Mutants of a minibinder against a putative pre-16S rRNA nuclease

The target is a putative pre-16S rRNA nuclease from bacteria. Its binding site spans helices near the C-terminus and a neighbouring loop and strand. All structures and binding effects described here come from computation, and experiments might show otherwise.

Target sequence: MGRCIGIDLGTKRVGLALSDSLNIIASPFKTLTFIDNDDLVSKLSNIINDNNVKTIILGLPLNMSGVDTEQTKKVRSFKDSLTKLNIPILFEDERLSSVSAKKSLIMQNVKTGHNKAEIDRTAAAIILQQFLDKKI

Starting minibinder, 91 residues: DDEEEDDEEYDGDPDVFYARKRRLERRARRLAARRRVDIIMVSHPRFDRLIDRLAENGEYLKAHDILRKKVKMQLILIRLFKRGREARERQ

Here is the predicted structure of the unmutated complex.
């Protein structure tokens, strides 16, 4: 069975998480830097192939009213860039209380400066785990 | 106290599984308590039930893999939450 990759898109960095082979539990995987969407898609293509990824779970940062923010628009544009990878791309709504609360708490450490990459991939794991926990 | 060598290898022995489960879960609870992290924010009751079902069915390799990944994520979250709390309290 193919694995899922969770993506938490930032401005210059992206956090990645991978599921286990049974798609039960998400783990922080990598943090990538990138110049633009094409650079990021190229780097992701290699990871997707190397790890037998069959589904992309992309965090969608809507505000609490369900309206796009500037970051939401960047995420939607990034999804369009990913379509050339020819695997399903699903949004995961970050407004759910568990994800929002956990991300808020870990993001408070960004000011200390030491954990930026770990925070990014941990956020991706939180997003991916919420998707995996849904039984549809 | 030879902690690192034991955590990486597992051959499916049920007695080792339960001993490691107790040790790992105790470590996570102690760290959360010492750093005053809300245990609800790092709890995974669904995984606890799944781990127990897998072990009851004799699937100890799968149960161990899920257990290890669950606790690793708990420890990461506890560390990250603790730093944010400490910075706020010093202001």
């Amino acid at each position: 069975m193919g694995r899922c990759i969770g993506i938490d898109l930032g401005t210059k960095r992206v956090g990645l998480a991978l599921s286990d082979s049974l798609n039960i539990i998400a783990s922080p995987f990598k943090t990538l830097t990138f110049i633009d969407n094409d650079d990021l898609v190229s780097k992701l293509s290699n990871i997707i192939n190397d790890n037998n990824v069959k589904t992309i779970i992309l965090g969608l940062p809507l505000n609490m009213s369900g309206v796009d923010t500037e970051q939401t628009k960047k995420v939607r544009s990034f999804k369009d860039s990913l379509t050339k990878l020819n695997i399903p791309i699903l949004f995961e709504d970050e407004r759910l209380s568990s994800v929002s609360a956990k991300k808020s708490l870990i993001m408070q450490n960004v000011k200390t400066g030491h954990n930026k990459a770990e925070i990014d991939r941990t956020a991706a794991a939180i997003i991916l785990q919420q998707f995996l926990d849904k039984k549809i | 106290d030879d902690e690192e060598e034991d955590d990486e290898e597992y051959d499916g022995d049920p007695d080792v599984f339960y001993a490691r489960k107790r040790r790992l879960e105790r470590r996570a609870r102690r760290l959360a308590a010492r750093r005053r992290v809300d245990i609800i924010m790092v709890s995974h009751p669904r995984f606890d039930r799944l781990i127990d079902r897998l072990a009851e069915n004799g699937e100890y390799l799968k149960a161990h893999d899920i257990l290890r990944k669950k606790v690793k994520m708990q420890l990461i979250l506890i560390r990250l939450f603790k730093r944010g709390r400490e910075a706020r309290e010093r202001q």

Mutations always refer to the binder. Each mutant is compared with its parent, the best design up to that point, and its mutations are kept only if it becomes the new parent.

R79K with F81Q is predicted to make the starting design far less potent at binding. In the binder's fourth helix, Arg79 forms a salt bridge with target Glu118, while Phe81 lies against target Lys102, Leu105 and Ile106. The mutant cannot be placed reliably on the target. Polar glutamine may suit that greasy patch poorly, and lysine may bridge less well than arginine, but the effects are not separated.

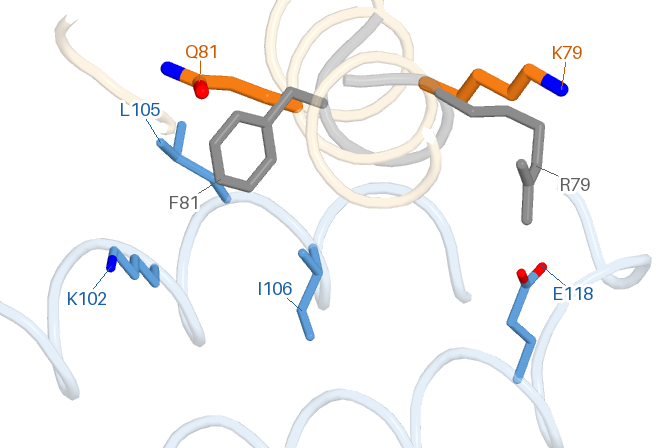
R79K and F81Q laid onto the parent's pose, with old side chains gray, new ones orange, and target Lys102, Leu105, Ile106 and Glu118 blue. Dashes in these pictures mark polar contacts in a single prediction; the text follows the consensus of the predictions, so the two can differ.

Introducing L50I and R85Q greatly increases predicted affinity, and this mutant becomes the parent. Ile50, in the binder's third helix, touches target Ile24 just as leucine did, while position 85 in the fourth helix has no lasting contact before or after. Binder Arg46 gains contact with target Ile136. The β-branched isoleucine may fit the hydrophobic loop better, but the contacts hardly explain so large a gain, and neither mutation can be credited alone.

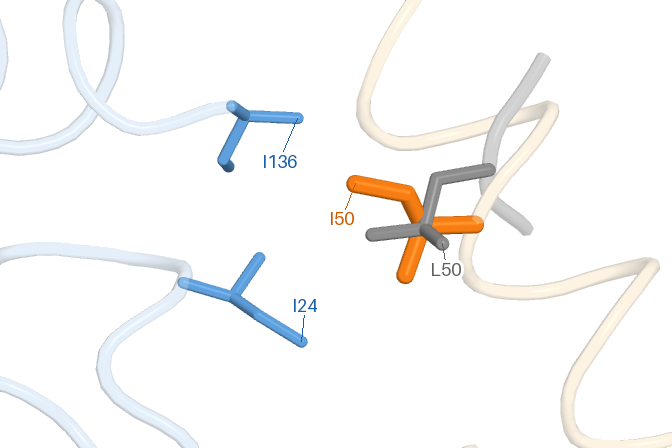
L50I with target Ile24 and Ile136.

With L80F, the complex is expected to be less stable. Leu80, in the binder's fourth helix, nestles among target Ile106, Asn115, Ile119 and Thr122. Phenylalanine keeps most of these neighbours, trading Asn115 for packing against target Asn109 and Glu118. Binder Lys69 reaches target Ser27, but binder Phe81 loses target Ile106, suggesting that the larger ring disturbs the adjacent packing.

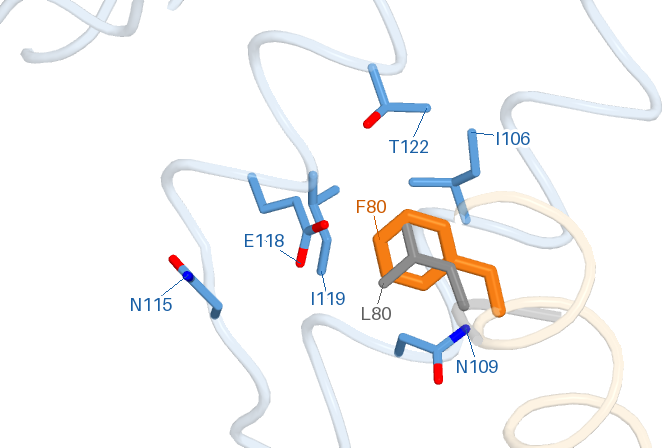
L80F among target Ile106, Asn109, Asn115, Glu118, Ile119 and Thr122.

I76H is predicted to render the binder far less potent than its parent. Ile76, also in the binder's fourth helix, rests on target Thr122. Histidine hydrogen-bonds to that residue and to target Glu118, while binder Met73 loses target Ala125 and binder Leu80 loses target Asn115. The new hydrogen bonds probably fail to repay the cost of removing a polar ring from water and fitting it between helices.

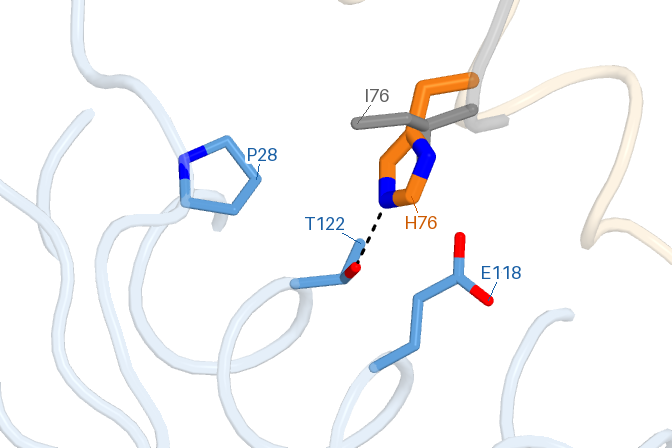
I76H with target Pro28, Glu118 and Thr122.

Introducing I66M and R83L into the fourth helix sharply lowers modelled affinity. In the parent, binder Ile66 lies against Asp20, Ile24 and Ile25 of the target loop, whereas binder Arg83 has no persistent partner. No dependable bound arrangement emerges for the mutant. Flexible methionine may support the loop less well than compact isoleucine, although R83L could also contribute.

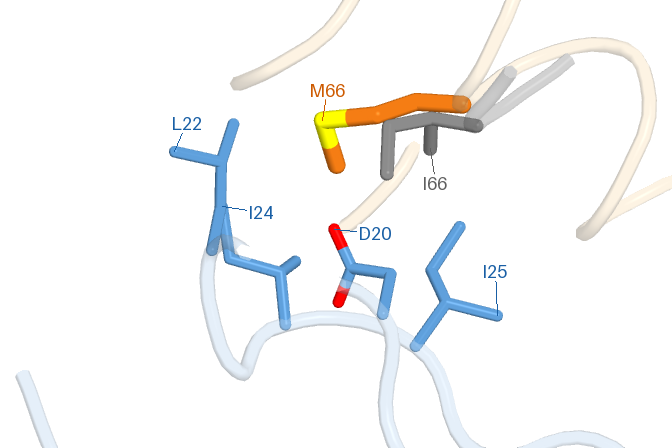
I66M beside target Asp20, Leu22, Ile24 and Ile25.

If the binder acquires F81L, the complex is expected to be about as stable as before. Binder Phe81 touches target Leu105 and Ile106, and leucine retains only Leu105. Binder Met41 gains a backbone hydrogen bond with target Lys102, while binder Leu80 loses target Asn115. A smaller hydrophobic side chain seems adequate at position 81.

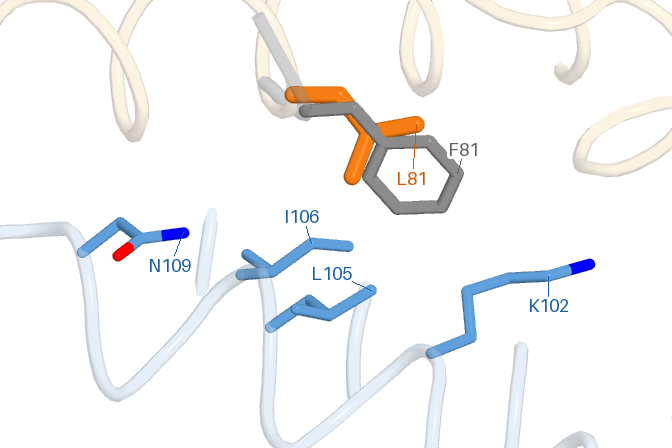
F81L with target Lys102, Leu105, Ile106 and Asn109.

D65V with L80H is predicted to leave the binder far less potent. In the fourth helix, binder Asp65 sits near target Asp20, so valine should in principle relieve a repulsion. Histidine, however, brings polarity to the largely hydrophobic pocket around target Ile106 and Ile119. That is a plausible cause, but the mutant's placement is uncertain and neither mutation is tested alone.

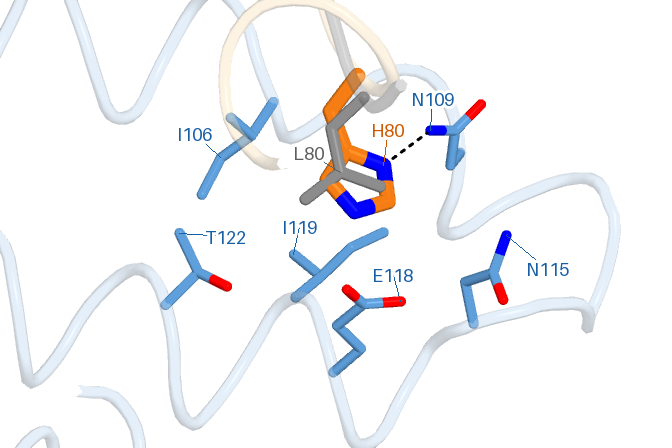
L80H among target Ile106, Asn115, Ile119 and Thr122.

Introducing L54I and M73W greatly decreases computed affinity. Position 54, in the binder's third helix, makes no sustained target contact with either side chain. Binder Met73, in the fourth, meets target Pro28 and Ala125, and tryptophan extends to Thr122 and Ile126 as well. Meanwhile binder Ile66 loses target Ile24 and binder Ile76 loses target Thr122, though binder Asp65 also moves clear of target Asp20. The bulky indole may prop the helix away from the site, but a role for L54I cannot be excluded.

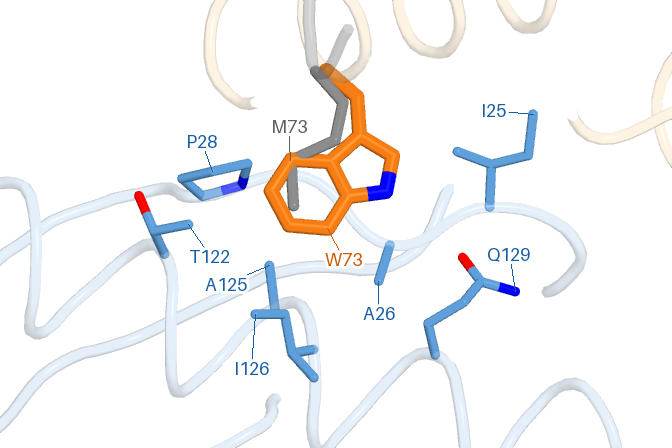
M73W with target Pro28, Thr122, Ala125 and Ile126.

With L80I and K82R, the modelled complex is less stable. Isoleucine keeps target Ile106 and Thr122 but gives up Asn115, Ile119 and a backbone hydrogen bond with Asn109. Binder Phe81 loses target Ile106, and binder Arg83 picks up target Asn115. Nearby, binder Lys82 only grazes target Asn109, and arginine finds no regular partner. Leucine's shape may fill the pocket better than its isomer's, although K82R confounds the comparison.

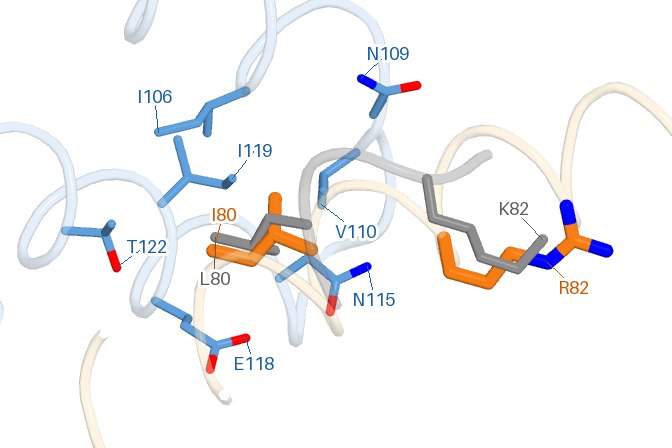
L80I and K82R with target Ile106, Asn109, Asn115, Ile119 and Thr122.

F47V is predicted to make the binder more potent, and it joins L50I and R85Q in the new parent. Phe47, in the binder's third helix, contacts target Ile24, Ile25 and Gln129, and valine keeps the isoleucines. Binder His44 now meets target Gln129, while binder Lys70 and Leu77 reach target Ile25 and Ile126, respectively. The like charges of binder Asp65 and target Asp20 separate. The smaller side chain seems to let the binder settle differently, outweighing the loss of contacts from binder Ile76 and Leu80 to target Thr122 and Asn115.

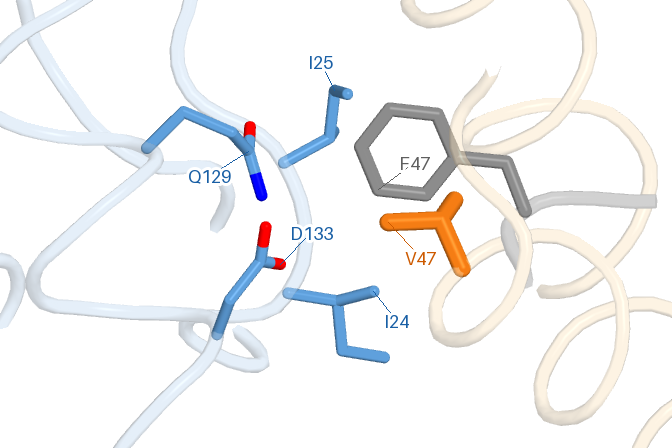
F47V with target Ile24, Ile25, Gln129 and Asp133.

Introducing K69R leaves predicted affinity essentially unchanged. Lys69, in the binder's fourth helix, leans on target Ile25, and arginine does the same while also touching target Asp20. No salt bridge appears despite the opposite charges, which may be why the added contact brings no clear benefit.

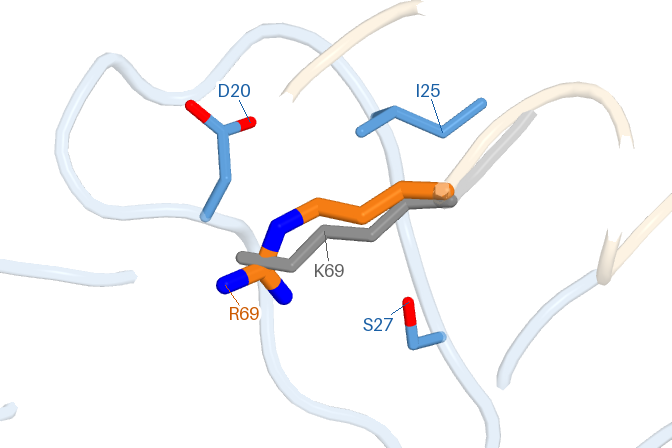
K69R beside target Asp20, Ile25 and Ser27.

Should the binder acquire M73L and F81L, the complex is expected to remain about as stable. Binder Leu73 keeps target Pro28 but not Ala125, and binder Leu81 keeps target Leu105 and Ile106 but not Lys102. Binder Ile76 regains target Thr122 and binder Leu80 meets target Glu118, while binder His44 leaves target Gln129. Both positions stay hydrophobic, and the gains and losses apparently balance.

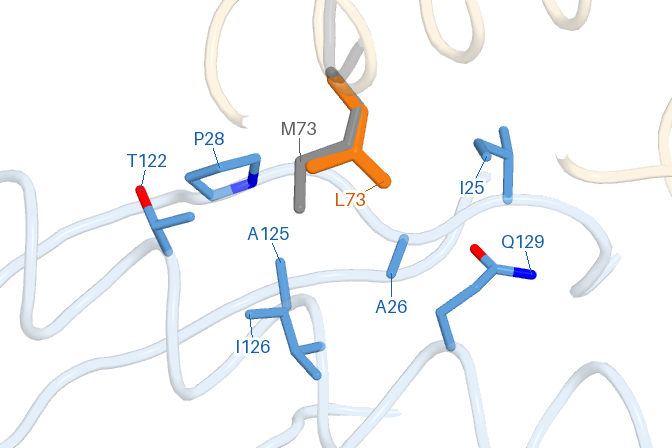
M73L with target Pro28, Thr122, Ala125 and Gln129.

G84Y gives a binder predicted to be about as potent as its parent. Gly84, late in the binder's fourth helix, only brushes target Leu105, Gln108 and Asn109, whereas tyrosine settles against Leu105. There appears to be room for a large side chain here, but little reward for supplying one.

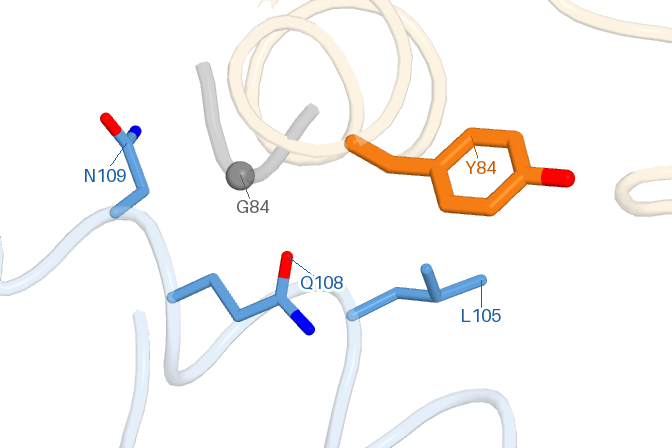
G84Y near target Leu105, Gln108 and Asn109.

Introducing M41L and F81L has little effect on computed affinity. Met41, in a binder loop, makes a backbone hydrogen bond with target Lys102, and leucine preserves it, as is reasonable for a main-chain interaction. Binder Leu81 again covers target Leu105 and Ile106 while releasing Lys102, further suggesting that the aromatic ring is dispensable.

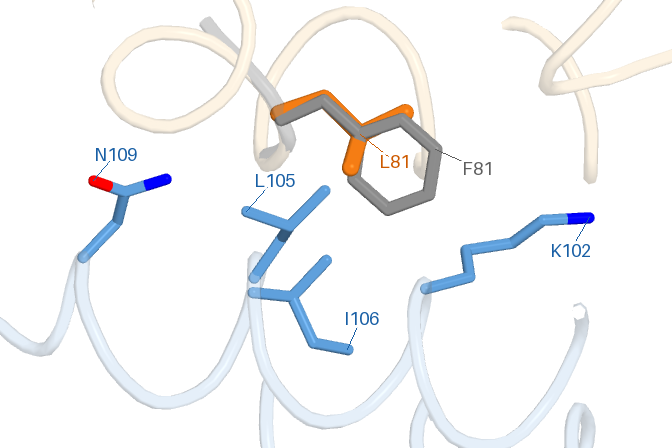
F81L beside target Lys102, Leu105, Ile106 and Asn109.

With M41A and G84E, the modelled complex is about as stable as before. Binder Ala41 makes only glancing contact with target Lys102 in place of the hydrogen bond, and binder Glu84 lies against target Leu105, as tyrosine did. Both positions look permissive, although a loss at one could mask a gain at the other.

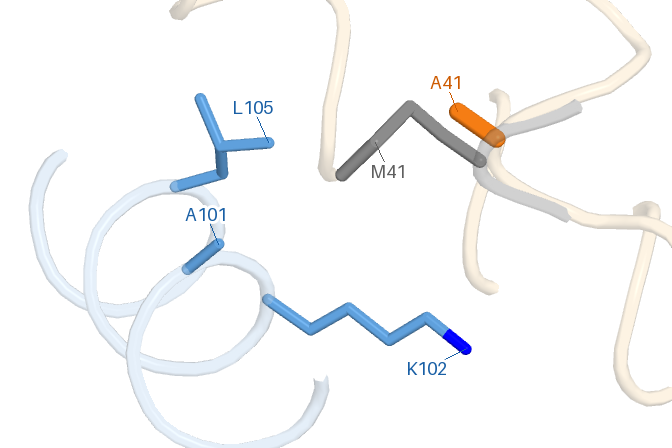
M41A with target Ala101, Lys102 and Leu105.

R46E with R79N is predicted to render the binder far less potent. Arg46, in the binder's third helix, forms a salt bridge with target Asp133 and hydrogen-bonds to the backbone of target Leu132, Asp133 and Ile136. Glutamate reverses the charge and cannot donate those bonds, while neutral asparagine cannot replace the salt bridge from binder Arg79 to target Glu118. The mutant has no well-defined binding mode, probably reflecting these losses, though their shares are unknown.

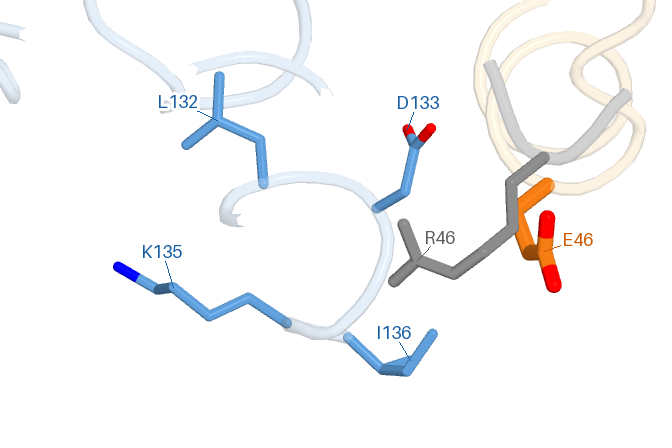
R46E with target Leu132, Asp133, Lys135 and Ile136.

Introducing A28V and R83E increases predicted affinity, and both are kept. Position 28, in the binder's second helix, has no consistent target contact either way, and binder Glu83 touches target Asn109 as arginine did. Binder Arg46 gains a hydrogen bond to the backbone of target Lys135, and binder Gln91 gains one to target Gln108, while binder Leu80 loses its backbone bond with target Asn109. Glutamate might ease repulsion within this basic stretch of the fourth helix, but the contacts do not reveal which mutation matters.

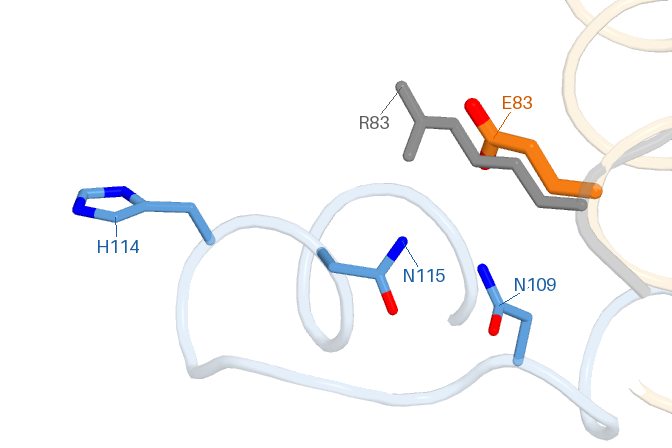
R83E near target Asn109, His114 and Asn115.

The best design overall carries A28V, F47V, L50I, R83E and R85Q. It is predicted to bind far better than the starting design, and its interface is modelled with confidence.

Final sequence: DDEEEDDEEYDGDPDVFYARKRRLERRVRRLAARRRVDIIMVSHPRVDRIIDRLAENGEYLKAHDILRKKVKMQLILIRLFKEGQEARERQ

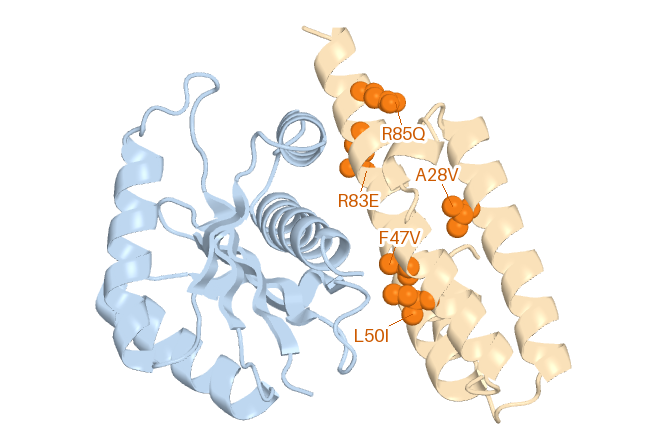
The whole final complex, with the target pale blue, the binder pale orange and side chains that differ from the start as orange spheres.

Against this target, the predictions favor medium-sized hydrophobic side chains flanked by charge pairs. The target loop at Ile24 and Ile25 is best served by compact, β-branched binder residues: Val47, whose benefit is seen in isolation, and probably Ile50 and Ile66. Along the target helices, the preferred binder residues are Ile76 and Leu80, with methionine or leucine at 73 and phenylalanine or leucine at 81. Binder Arg46 and Arg79 face target Asp133 and Glu118 and appear worth keeping, although they are changed only in double mutants. Binder positions 41 and 84 tolerate varied side chains, 69 accepts lysine or arginine, and Val28 and Glu83 are favored as a pair.

The predictions disfavor histidine at binder position 76 and phenylalanine at 80. With less certainty, since the evidence comes from paired mutations, they also argue against methionine at 66, tryptophan at 73, isoleucine or histidine at 80, glutamine at 81 and a negative charge at 46. A side chain that touches more of the target is not necessarily favored, particularly when its neighbours lose their own contacts.